A polar glutamine, set in a helix among leucines, marks the site considered here on beta-galactosidase subunit beta from Streptococcus.

The target sequence, which may be one domain of the protein, is: MIYDQLSELSNYQGLHPNLDLALEKLQEIDLTSLDLGRQDLDEDRVYLIVQENRLDKEIGPDFEVHRDYLDLHLLLEGKEIAKYGFGDREVTKIYTSETDFGLEKCERELDVVIDAEHFVIYFPGEAHRPNVHAGDGDTVKKCIVKVLVD

The starting nanobody (VHH) is: QVQLVESGGGLVQPGGSLRLSCAASGRFFVFFALNWVRQPPGKGLEWVSGINGFGTKTVYADSVEGRFTIIRDNDKKMVYLQMTSLKTEDTAVYYCAKDKKNKPGGSLDFDSEGQGTQVTVSS

Predicted structure:
Amino acid sequence: MIYDQLSELSNYQGLHPNLDLALEKLQEIDLTSLDLGRQDLDEDRVYLIVQENRLDKEIGPDFEVHRDYLDLHLLLEGKEIAKYGFGDREVTKIYTSETDFGLEKCERELDVVIDAEHFVIYFPGEAHRPNVHAGDGDTVKKCIVKVLVD
Amino acid sequence: QVQLVESGGGLVQPGGSLRLSCAASGRFFVFFALNWVRQPPGKGLEWVSGINGFGTKTVYADSVEGRFTIIRDNDKKMVYLQMTSLKTEDTAVYYCAKDKKNKPGGSLDFDSEGQGTQVTVSS
Repeated sequence: MIYDQLSELSNYQGLHPNLDLALEKLQEIDLTSLDLGRQDLDEDRVYLIVQENRLDKEIGPDFEVHRDYLDLHLLLEGKEIAKYGFGDREVTKIYTSETDFGLEKCERELDVVIDAEHFVIYFPGEAHRPNVHAGDGDTVKKCIVKVLVD
Repeated sequence: QVQLVESGGGLVQPGGSLRLSCAASGRFFVFFALNWVRQPPGKGLEWVSGINGFGTKTVYADSVEGRFTIIRDNDKKMVYLQMTSLKTEDTAVYYCAKDKKNKPGGSLDFDSEGQGTQVTVSS
């Protein structure tokens, strides 16, 4: 997991060619004028999803896991708590390659606050739980950039 | 919803140097391409220089290439124009501007611009 100030995002160039492509493409669009839903930046290799999500005050135990894609989370409006899960893990939903998605319970967790001045990157295999209520506002608008790690 | 404020203009002799500053506020500064444009007395706007969000690509008008350097500091949300070997024809109001297409270079089609800062080059 990478959690940092948005102003530091350029320091993470060079980690993967597809992440570099994503970061280049993000400099060529206006994030504040995007429609809800999926937009391809480079076919299935790099795309983004704009969402409006209700924040959870009562949180289930499950963490999301991806295998093929990393997630870059950007908050367009509002703020949320995102949880990073680690320690001993237990599968609660078997990973499906068609959706690049599985669920796990995690023994330990770390909370980060994501707002318009911060970003998070979750790498493949990292357990995360987004959309947690941060005590201020019930909804967020967010951009999730999906980057294929091949 | 980017707000831009230029500063650092002044009176300078031919051959002199000056550094303009552009302070930005607003979200996603690290992704914004920013441009310097200028308006000479009695003339329309002309594009001077541009820089992409990460500061890895810089472009210059032919008339300023080799004399002006555009610089970006994303932590401070600042863009600078370092001007050297100034000429009387560089006299203008200088503006920092965000292009609608978010590209460094060549466009005068802006989402946002500041109030401008006066540069006067005279003996």

All structures and binding effects described here are computed, not measured. Numbering is sequential along each chain and follows no antibody scheme. Each variant is built on and compared with the incumbent, the best design so far. The starting design has no reliably predicted position on the target.

Arg27Phe in the nanobody reduces predicted binding. An aromatic ring replaces a flexible, positive side chain in the first binding loop, CDR1, but neither design docks reliably enough for contacts to explain the loss.

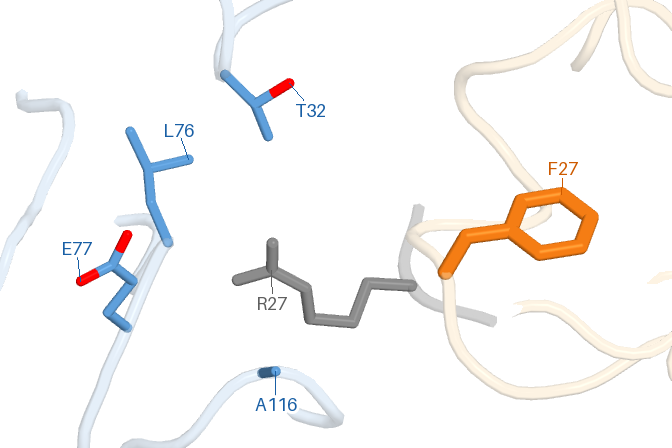
Arg27Phe is shown with target Thr32, Leu76, Glu77 and Ala116, with the old side chain gray, the new one orange and target residues blue. The close-ups each come from a single predicted structure, whose polar contacts are dashed; the text goes by what most predictions agree on, which may be fewer bonds.

Phe31Val also reduces predicted binding. This CDR1 side chain stays hydrophobic but becomes shorter and branched near the backbone. The placement remains uncertain, so lost packing is only a possibility.

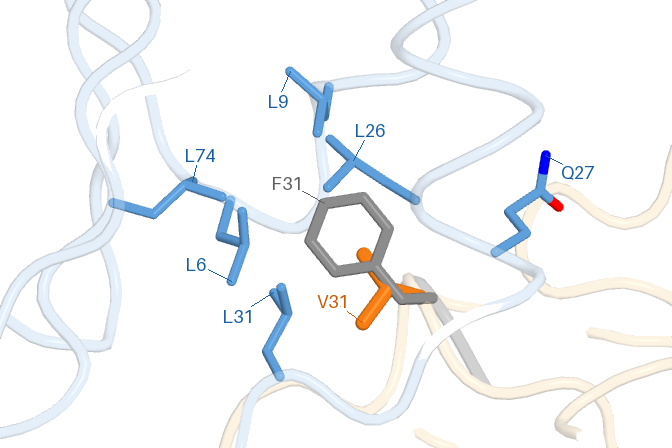
Phe31Val is shown with target Leu6, Leu9, Leu26, Gln27, Leu31 and Leu74.

With Phe28Leu/Gly53Asn/Asn102Thr, predicted binding is reduced. All three binding loops change at once, and without a dependable docking no mutation can be singled out.

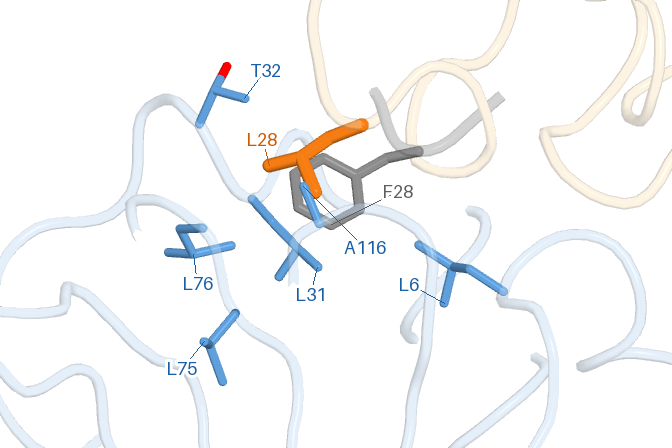
Phe28Leu is shown with target Leu6, Leu31, Thr32 and Leu76.

Asn52Leu leaves predicted binding essentially unchanged. Replacing this CDR2 amide with a hydrocarbon of similar size does not settle the nanobody's position, and the mutation is not kept.

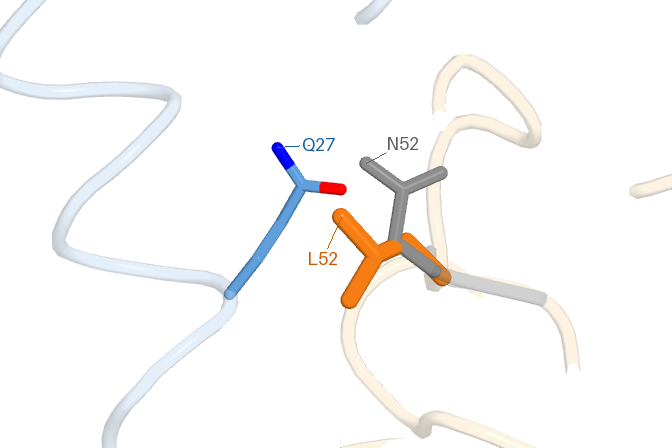
Asn52Leu is shown with target Gln27.

Arg27Trp reduces predicted binding. As with phenylalanine, an aromatic ring fares worse than arginine, suggesting that charge or flexibility matters here, although there are no trustworthy contacts to confirm it.

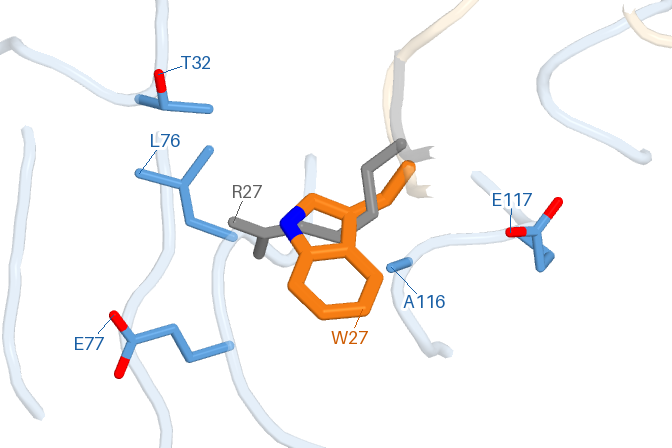
Arg27Trp is shown with target Leu76, Glu77, Ala116 and Glu117.

Predicted binding is about unchanged by Phe54Met. A flexible hydrophobic chain substitutes for the CDR2 ring, the docking stays unresolved, and phenylalanine is retained.

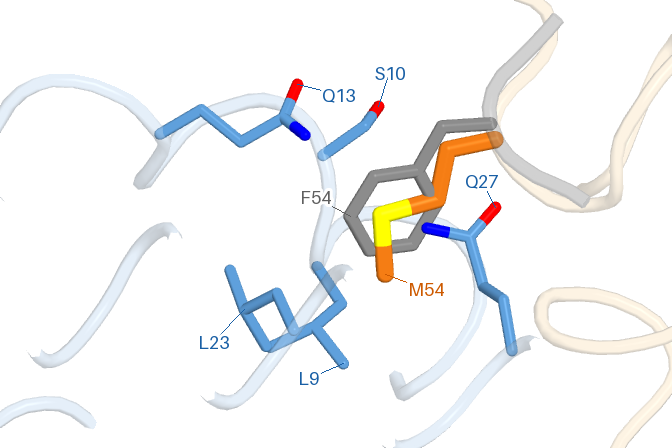
Phe54Met is shown with target Leu9, Ser10, Gln13, Leu23 and Gln27.

Phe54Lys/Lys101Arg reduces predicted binding. Putting a charge at hydrophobic position 54 is chemically more drastic than exchanging basic residues in CDR3, but the effects are not separated and the placement is unreliable.

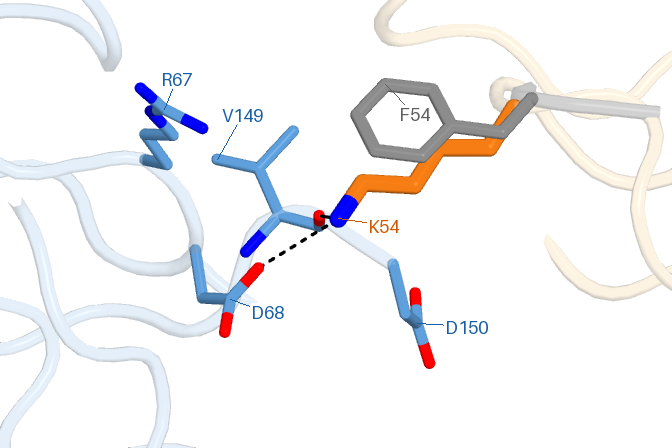
Phe54Lys is shown with target Arg67, Asp68, Val149 and Asp150, with the old binder laid onto the new pose.

Gly105Asp improves predicted binding, and this variant becomes the incumbent. The nanobody now has a defined position on the target, yet its Asp105 makes no lasting contact there. Replacing glycine may restrict the shape of CDR3, but direct contacts do not explain the gain.

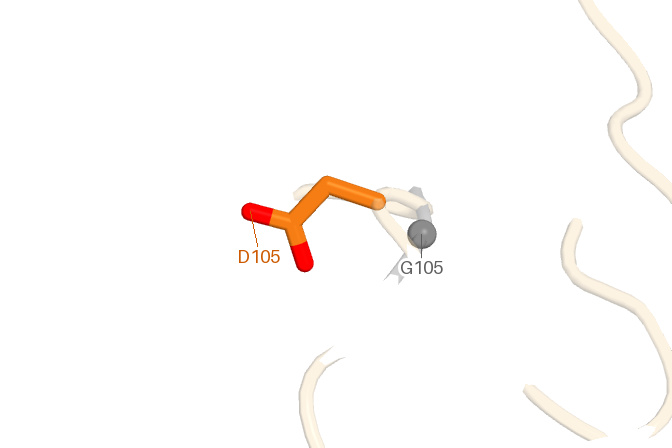
Gly105Asp is shown with no target residue close enough to draw.

Val30Ala sharply reduces predicted binding. The incumbent's Val30 rests against target Leu6, whereas the alanine variant no longer docks reliably. Removing two methyl groups plausibly weakens this hydrophobic contact.

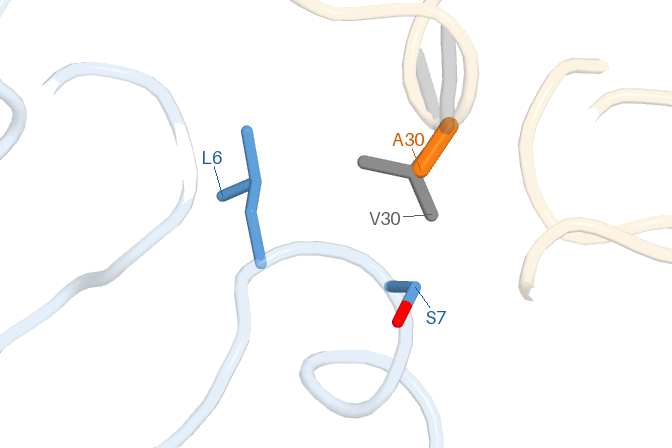
Val30Ala is shown with target Leu6 and Ser7.

With Phe28His, predicted binding is improved, and the mutation is carried forward alongside Gly105Asp. Phenylalanine lies against target Leu6, Leu31, Thr32 and Leu76. Histidine keeps the Leu31 and Leu76 contacts and adds a hydrogen bond to the backbone of target Leu75. A polar ring appears to suit a spot where a backbone group is accessible among hydrophobic side chains.

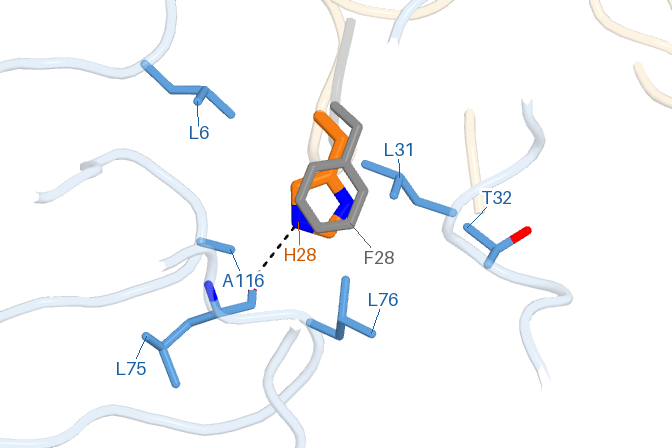
Phe28His is shown with target Leu6, Leu31, Thr32, Leu75 and Leu76.

Val30Ala/Phe110Leu reduces predicted binding. Here alanine still reaches target Leu6, as valine does, and neither residue at binder position 110 engages the target consistently. The loss agrees with a preference for valine's bulk, though Phe110Leu may contribute indirectly.

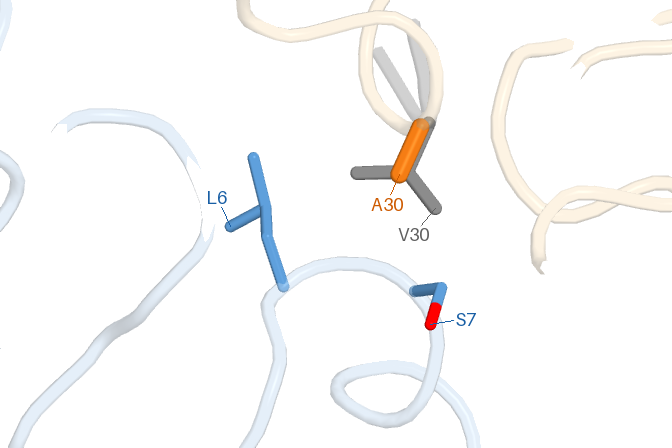
Val30Ala is shown beside target Leu6 and Ser7.

Predicted binding is greatly reduced by His28Gly/Asn52Ser/Lys57Arg. In the incumbent, His28 provides packing and its bond to the target backbone, Asn52 hydrogen-bonds to target Gln27, and Lys57 grazes target Glu24. The variant has no dependable placement. Removal of the histidine ring is a plausible cause, but it is not isolated.

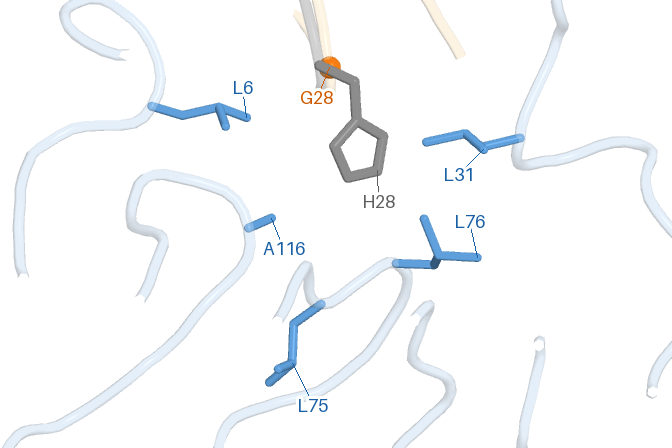
His28Gly is shown with target Leu6, Leu31, Leu75, Leu76 and Ala116.

His28Phe/Phe32Gln/Asn52Ser reduces predicted binding. Phenylalanine at binder position 28 regains target Leu6 and Thr32 but forfeits the hydrogen bond to the Leu75 backbone. The shorter Ser52 only brushes target Gln27, to which asparagine bonds, and Gln32 loses a marginal contact with target Asp30. The missing hydrogen bonds probably outweigh the added packing.

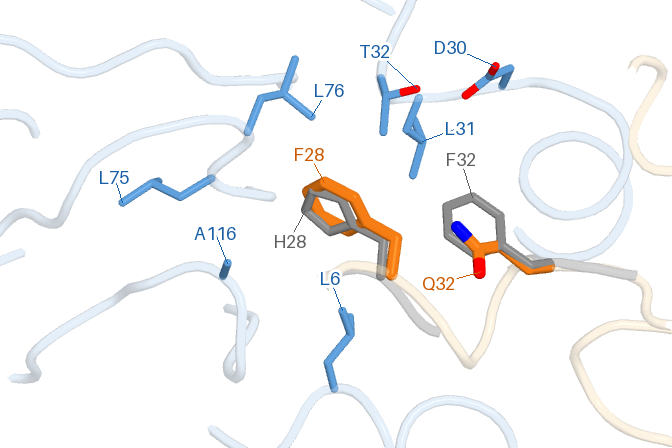
His28Phe and Phe32Gln are shown with target Leu6, Asp30, Leu31, Thr32, Leu75 and Leu76.

With His28Phe/Asn52Ser/Leu108Val, predicted binding is strongly reduced. The same hydrogen-bonding side chains are replaced, and this time the docking becomes uncertain. Binder Leu108 has no persistent target contact in the incumbent, so the contacts do not explain why this loss is larger.

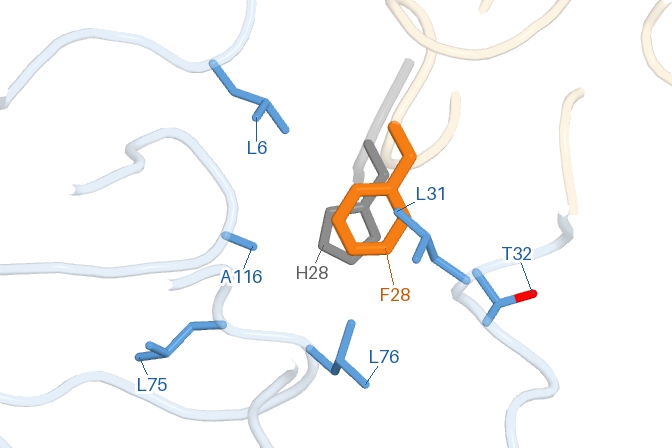
His28Phe is shown with target Leu6, Leu31, Thr32, Leu75 and Leu76.

Arg27Lys/Phe32Asn improves predicted binding, and both mutations are kept. Like arginine, binder Lys27 hydrogen-bonds to the backbone of target Leu76 and lies against Ala116, while Asn32 gives up phenylalanine's glancing contact with target Asp30. In CDR3, Lys103 gains packing against target Glu28, and Asn102 loses its bond to the backbone of target Gln27. Removing a little-used hydrophobic ring may help, but the contacts offer no clear explanation.

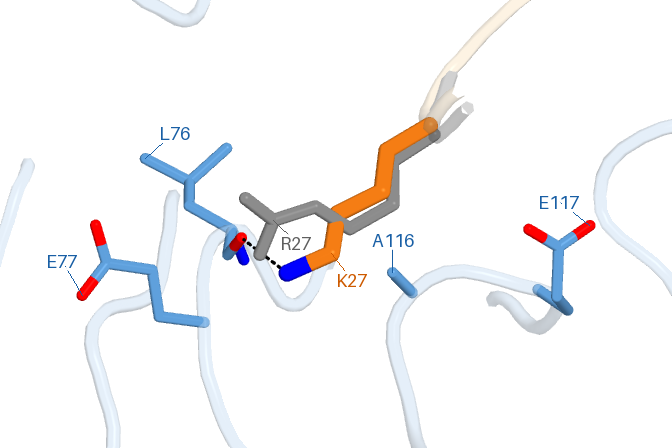
Arg27Lys is shown with target Leu76, Glu77, Ala116 and Glu117.

Phe31Asp reduces predicted binding by a wide margin. The incumbent's Phe31 sits among target Leu6, Leu9, Leu26, Gln27, Leu31 and Leu74, and with aspartate no reliable docking remains. A short, charged side chain would be costly to strip of water in this hydrophobic patch, which likely explains the loss.

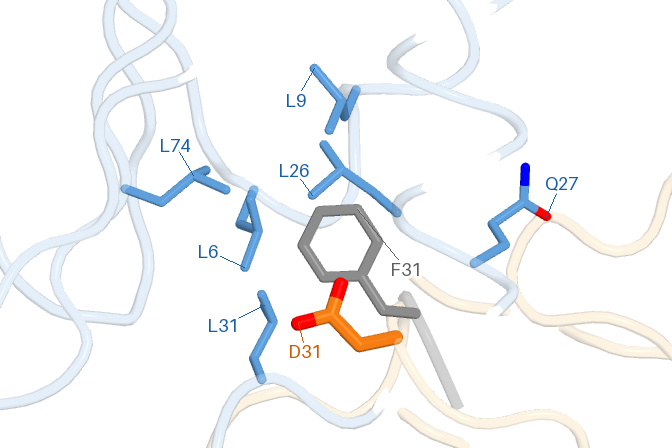
Phe31Asp, laid onto the earlier design's pose, is shown with target Leu6, Leu9, Leu26, Gln27, Leu31 and Leu74.

Predicted binding is improved by Phe31Leu/Leu34Ile/Ser107Gly, which becomes the incumbent. Leucine keeps binder position 31 hydrophobic, although its packing narrows to target Leu26, and neither Ile34 nor Gly107 engages the target steadily, just as before. Binder Val30 gains target Ser7, and Asn102 recovers its bond to the backbone of target Gln27. Binder Asn74 and Lys103 lose their packing against target Ser7 and Glu28, respectively. A small reseating of the interface may underlie the gain, which cannot be assigned to any one mutation.

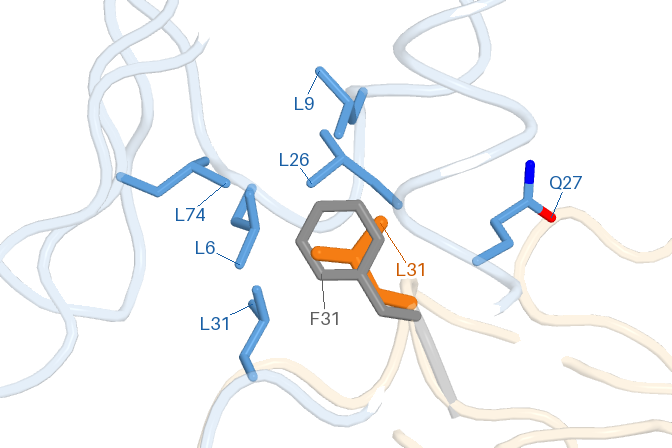
Phe31Leu is shown with target Leu6, Leu9, Leu26, Gln27, Leu31 and Leu74.

The best design overall carries Arg27Lys/Phe28His/Phe31Leu/Phe32Asn/Leu34Ile/Gly105Asp/Ser107Gly. Its predicted binding is greatly improved over the start, and its interface is modelled with moderate confidence.

Its sequence is: QVQLVESGGGLVQPGGSLRLSCAASGKHFVLNAINWVRQPPGKGLEWVSGINGFGTKTVYADSVEGRFTIIRDNDKKMVYLQMTSLKTEDTAVYYCAKDKKNKPDGGLDFDSEGQGTQVTVSS

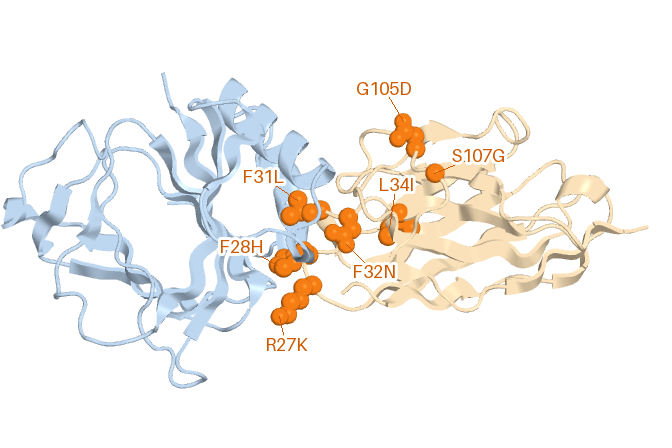
The final complex is shown with the target pale blue, the binder pale orange and the side chains that differ from the start as orange spheres.

Against this target, the predictions favor a binder that covers the leucine-rich surface while hydrogen-bonding to the polar groups around it. In CDR1, that means a long, basic residue at 27 to reach the backbone of target Leu76, histidine at 28 to combine packing with a bond to the Leu75 backbone, valine at 30 against target Leu6, and a sizeable hydrophobic residue such as leucine at 31. Aspartate at binder position 105 is also favored, apparently indirectly.

Target Gln27 is the polar hub of the modelled interface, bonding to binder Asn52 and the backbones of Gly53 and Phe54, and through its own backbone to binder Asn102. Binder Phe54 also covers target Leu9, Ser10, Gln13 and Leu23. Binder Lys77 and Lys98 form salt bridges with target Glu117 and Asp30, respectively, though no variant tests them.

The predictions disfavor aromatic residues at binder position 27, alanine at 30, and valine or especially aspartate at 31. Glycine at 28, serine at 52 and lysine at 54 also look best avoided, with less certainty because each appears only alongside other mutations.